Interviewer: The target is the energy transducer TonB from Flammeovirga: MKYLIFFSALFFIAPTVYGSMSDELILSDTTVYENPEDPAGYPKGMGAFYLEVQKQIDYPISAFESKLNGKVYISFVVEKDGTVSNVLVERSLNEECDRAAKDIVKKLVPWIPAKNNEKLVRQKMMLPISFDYKARKKFLNKKS

The starting nanobody, numbered sequentially along its chain, is: EVQLVESGGGLVQAGGSLRLSCVASGITVGDSTGAWYRQPPGNERDWVATIADVGTLYADSVKGRFTVSRDNAKNTLYLQMNSLEPEDTATYYCWDKDDDIWGQGTLVTVSS

Designer: Every structure and binding outcome here is predicted by computation, not measured.

Interviewer: Is the binder mutant with D53R and V54T a gain, a loss or neutral for binding?

Designer: A predicted gain, making it the baseline. In CDR2, V54 rests against target L108 and V109, whereas T54 hydrogen-bonds to the V109 backbone. D53 only grazes target K107, while R53 packs against it despite their like charges and hydrogen-bonds to target Q56. Either substitution could be responsible.

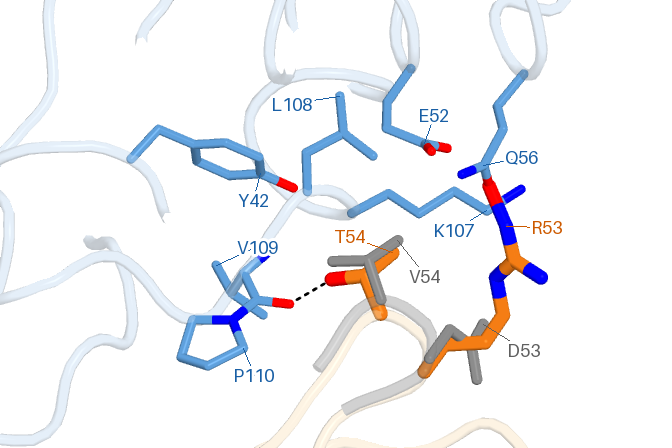
D53R and V54T, with old side chains gray, new ones orange and target residues, including Q56, K107 and V109, blue. Each close-up shows one of several predicted models, with close polar atoms joined by dashes; the discussion ignores those that don't recur across predictions.

Interviewer: Does K97H enhance binding?

Designer: No, it sharply reduces predicted binding, so K97 stays. Both versions of this CDR3 residue pack against target T83 and hydrogen-bond to the V84 backbone, so the contacts don't explain the loss.

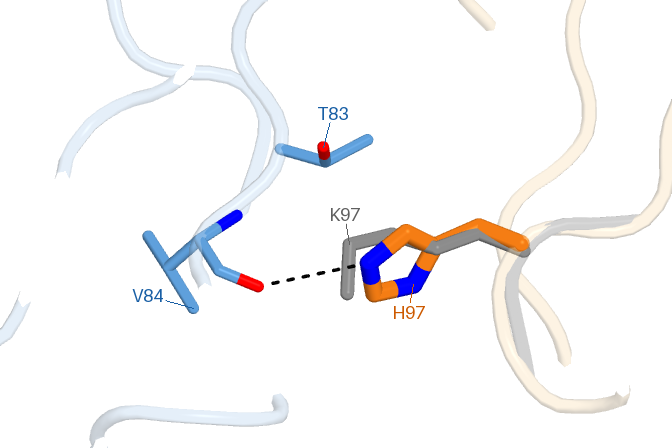
K97H beside target T83 and V84, with the old binder overlaid on the new pose.

Interviewer: What happens to binding with K97Q?

Designer: It likely goes far down. The mutant has no reliable placement to compare with lysine's hold on target T83 and V84. Glutamine can donate hydrogen bonds but is shorter and uncharged, so reach or charge may matter.

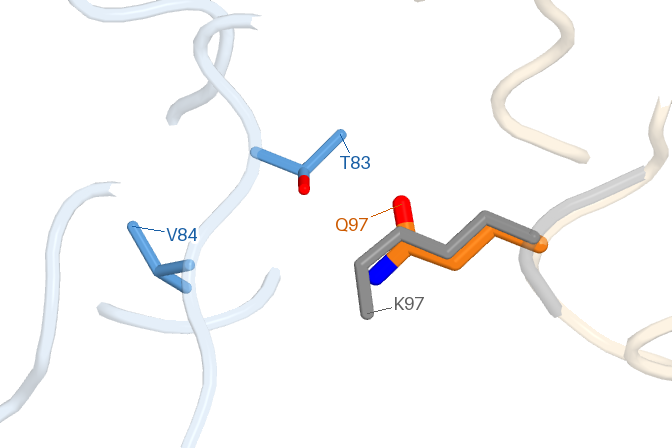
K97Q overlaid on the baseline pose, beside target T83 and V84.

Interviewer: Briefly, how does L57A change binding?

Designer: It badly erodes predicted binding. L57 in CDR2 lies against target P110 and P113, and alanine reaches only P110. Binder W47 and T50 pick up contacts with these prolines, but apparently cannot replace leucine's nonpolar cover.

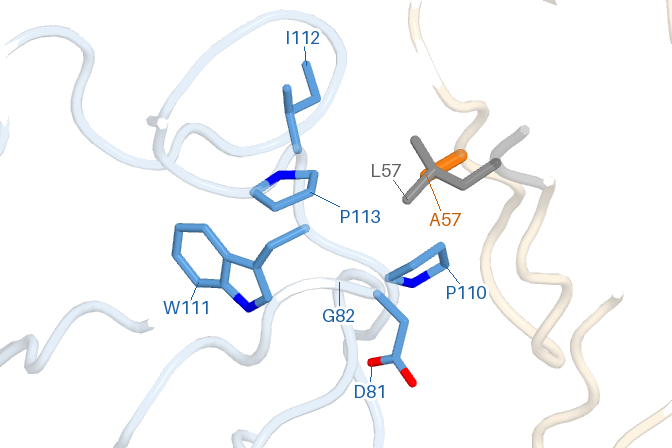
L57A with target residues including P110 and P113.

Interviewer: Is R53N a gain, a loss or neutral?

Designer: Neutral in the prediction, so the baseline keeps R53. Asparagine makes no lasting target contact, giving up the hydrogen bond to Q56 and the packing against K107. It also removes a positive charge near that lysine, so the effects may cancel.

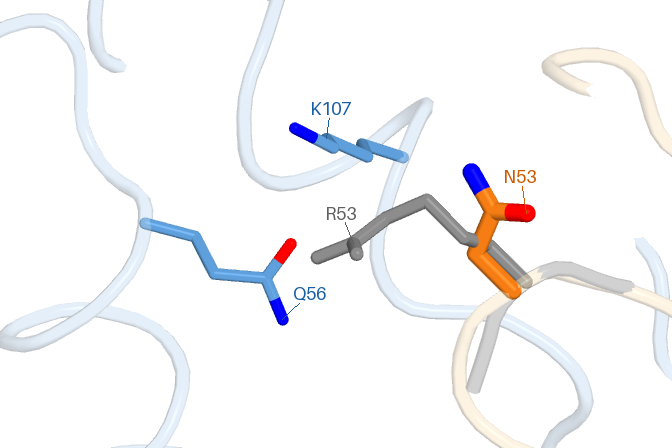
R53N with target Q56 and K107.

Interviewer: Does A52G improve binding?

Designer: Yes, it enhances predicted binding and joins the baseline. Alanine in CDR2 sits against target V109, while glycine only brushes V109 and P110. However, binder R53 and T54 now both form backbone-to-backbone hydrogen bonds with V109, and R53 packs against target Q56. Removing the methyl group plausibly gives the loop room or flexibility to settle against the target.

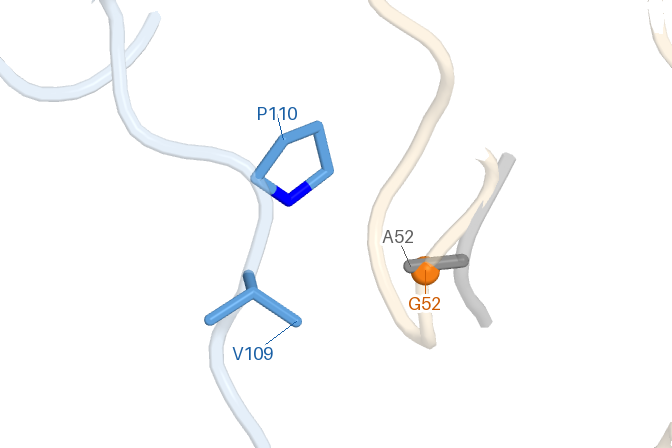
A52G with target V109 and P110.

Interviewer: What becomes of binding with T50N?

Designer: It likely drops steeply. T50 in CDR2 hydrogen-bonds to the backbone of target D81, and the mutant's position is too uncertain to read contacts from. Asparagine carries its polar group farther out, which may not suit that spacing.

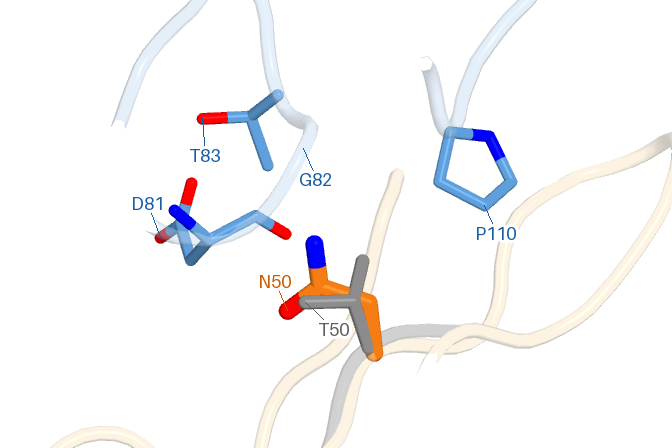
T50N overlaid on the baseline pose, near target D81, G82, T83 and P110.

Interviewer: How does T33A affect binding?

Designer: It leaves predicted binding about as is, and T33 stays. This CDR1 threonine leans on target V109, whereas alanine only skims V109 and T83. Binder K97 gains a hydrogen bond to T83, perhaps compensating.

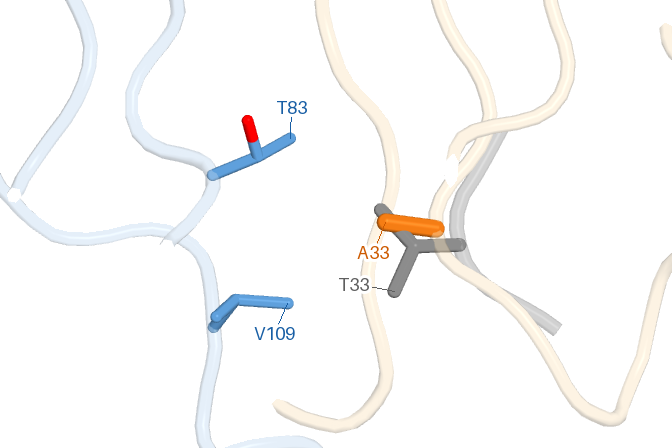
T33A with target T83 and V109.

Interviewer: How would you label G52M with L57V?

Designer: A large predicted loss, with no dependable binding geometry. Methionine could crowd target V109 and P110, which glycine scarcely meets, and valine may fall short of leucine's span across target P110 and P113. Their effects can't be separated.

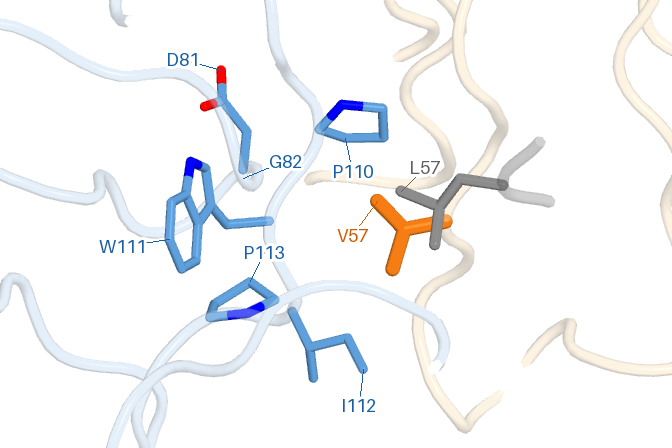
L57V with target residues including P110 and P113.

Interviewer: Do R53E and K97H together enhance binding?

Designer: No, they greatly reduce modelled binding. E53 keeps the packing against target K107 and the backbone bond to V109 but loses Q56, while binder T50 gains contact with target P110. H97 retains lysine's contacts, yet its earlier result alone suggests it could account for this loss.

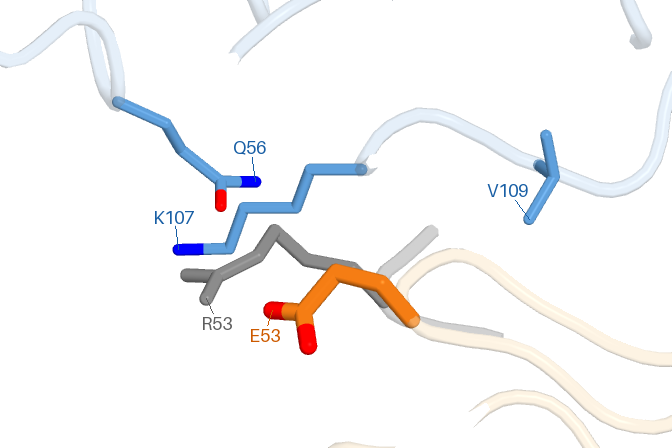
R53E with target Q56, K107 and V109.

Interviewer: What happens with L57N and K97R?

Designer: Binding likely falls a long way, and the complex can't be modelled with confidence. Polar asparagine seems a poor replacement for leucine against target P110 and P113. Arginine keeps lysine's charge but may fit differently at target T83 and V84. Neither can be blamed individually.

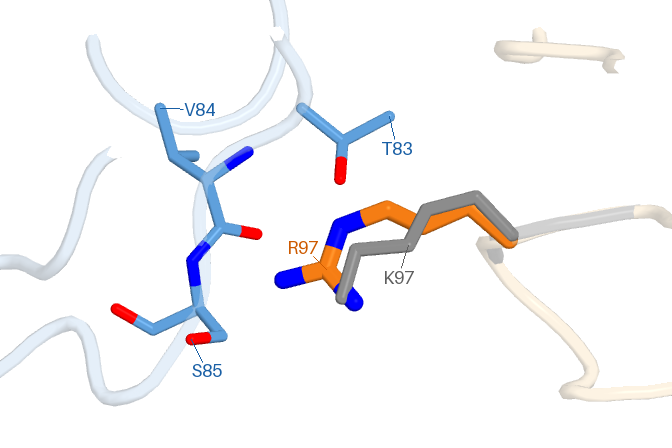
K97R overlaid on the baseline pose, beside target T83, V84 and S85.

Interviewer: What do T56W and K97V do?

Designer: They severely erode predicted binding, leaving no trustworthy pose. T56 in CDR2 hardly contacts target P110, and tryptophan adds considerable bulk there. Valine lacks lysine's reach and its side-chain donor for the target's V84 backbone. Either could be costly.

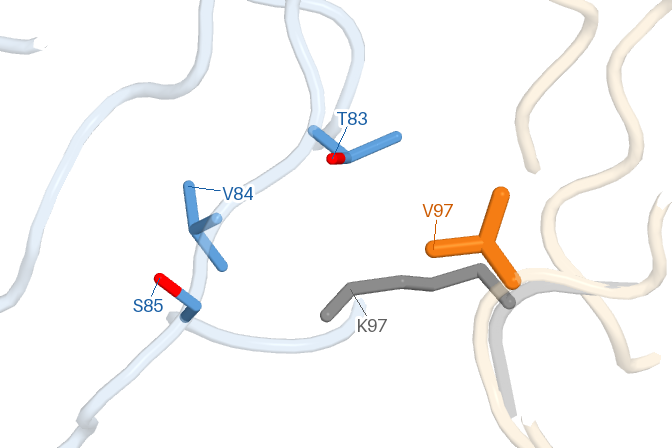
K97V overlaid on the baseline pose, beside target T83, V84 and S85.

Interviewer: Gain, loss or neutral for G34L with R53S?

Designer: A predicted gain, and both enter the baseline. Serine gives up arginine's contacts with target Q56, keeps the backbone bond to V109, and hydrogen-bonds to the K107 backbone instead of packing against that like-charged residue. Binder T54 trades a hydrogen bond to target Y42 for packing against Y42 and V109, and binder T50 meets target P110.

Relief of repulsion may help. Position 34 in CDR1 has no stable target contact before or after, but leucine might support the nanobody's fold, so the credit belongs to the pair.

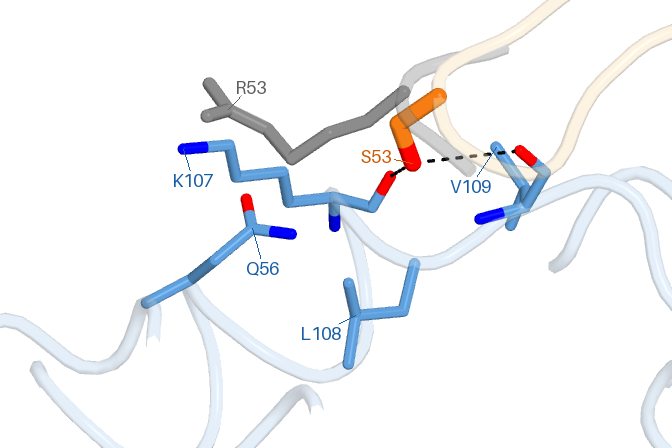
R53S with target Q56, K107, L108 and V109.

Interviewer: Does T33I with S53I strengthen binding?

Designer: No, predicted binding is essentially unaltered, and the baseline stands. I33 touches target V109 as threonine does. I53 swaps serine's hydrogen bond to the K107 backbone for packing against target Q56, K107 and L108, while binder T54 loses contact with L108. The exchange may be roughly even.

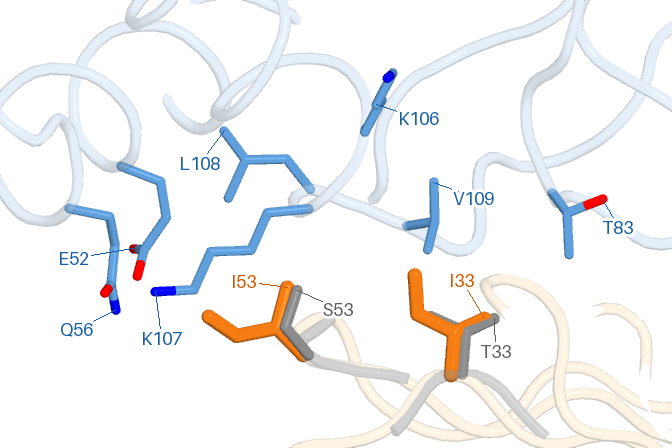
T33I and S53I with target residues including Q56, K107, L108 and V109.

Interviewer: Where does binding go with S53T and K97H?

Designer: It likely goes far down. T53 preserves serine's hydrogen bonds and contacts target L108, which binder T54 releases. H97 still meets target T83 and V84. The contacts offer little explanation, but histidine's result alone makes it the likelier cause.

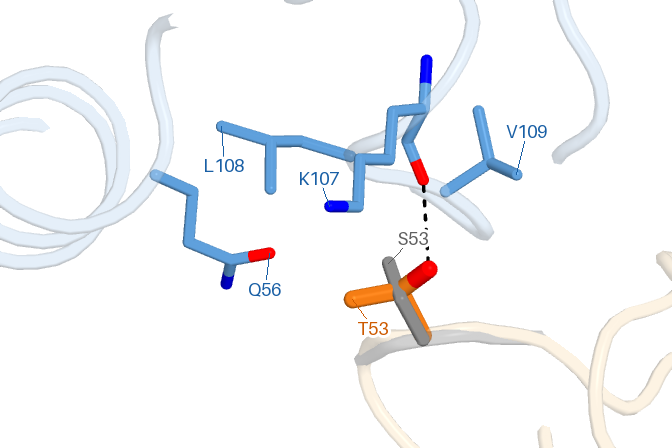
S53T with target Q56, K107, L108 and V109.

Interviewer: How does S53D with K97H change binding?

Designer: It strongly erodes predicted binding. D53 replaces serine's bond to the target K107 backbone with a salt bridge to that lysine, hydrogen-bonds to Q56 and takes over the L108 contact from binder T54. It also approaches the target's like-charged E52. H97 again keeps lysine's contacts, and the added interactions apparently cannot offset its cost.

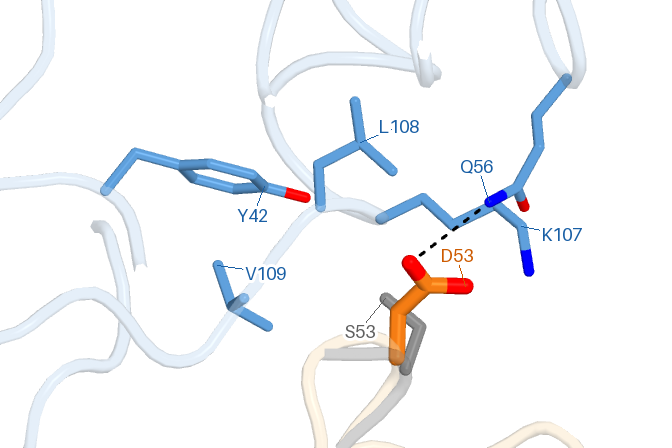
S53D with target residues including Q56, K107 and L108.

Interviewer: Which design ranks best overall?

Designer: The one carrying G34L, A52G, D53S and V54T relative to the start. It is predicted to bind far better, with a confidently modelled interface: EVQLVESGGGLVQAGGSLRLSCVASGITVGDSTLAWYRQPPGNERDWVATIGSTGTLYADSVKGRFTVSRDNAKNTLYLQMNSLEPEDTATYYCWDKDDDIWGQGTLVTVSS

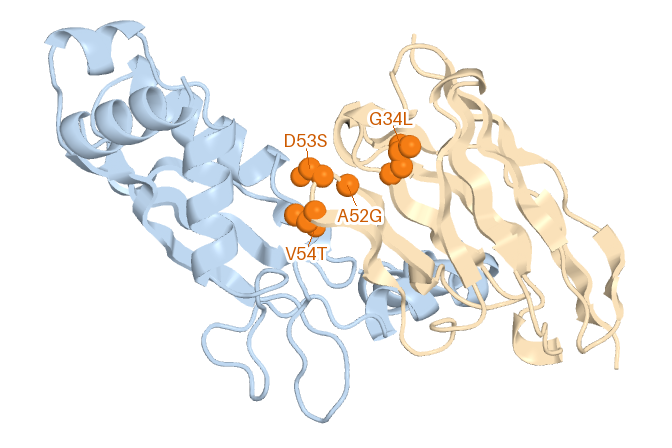
The final complex, with the target pale blue, the binder pale orange and side chains differing from the start as orange spheres.

Interviewer: What does this target want from a binder?

Designer: The predictions favor hydrogen bonds to its exposed backbone. In the binder's CDR2, that means glycine at 52, which seems to let 53 and 54 pair with target V109, threonine at 54 bonding to the V109 and P110 backbone, and threonine at 50 bonding to that of D81.

They also favor leucine at binder 57 across target P110 and P113, and lysine at binder 97 against target T83 and V84. In the framework, Y37 and W47 meet target D81, and D60 forms a salt bridge with target K115, though no substitution tests these.

Binder positions 33 and 53 appear more forgiving, with serine at 53 alongside leucine at 34 ranking highest. The predictions argue against asparagine at 50, alanine at 57, and histidine or glutamine at 97. Bulk at 52 is suspect too, though tested only in combination. Every mutant that replaces L57 or K97 fares far worse, even when its modelled contacts look intact.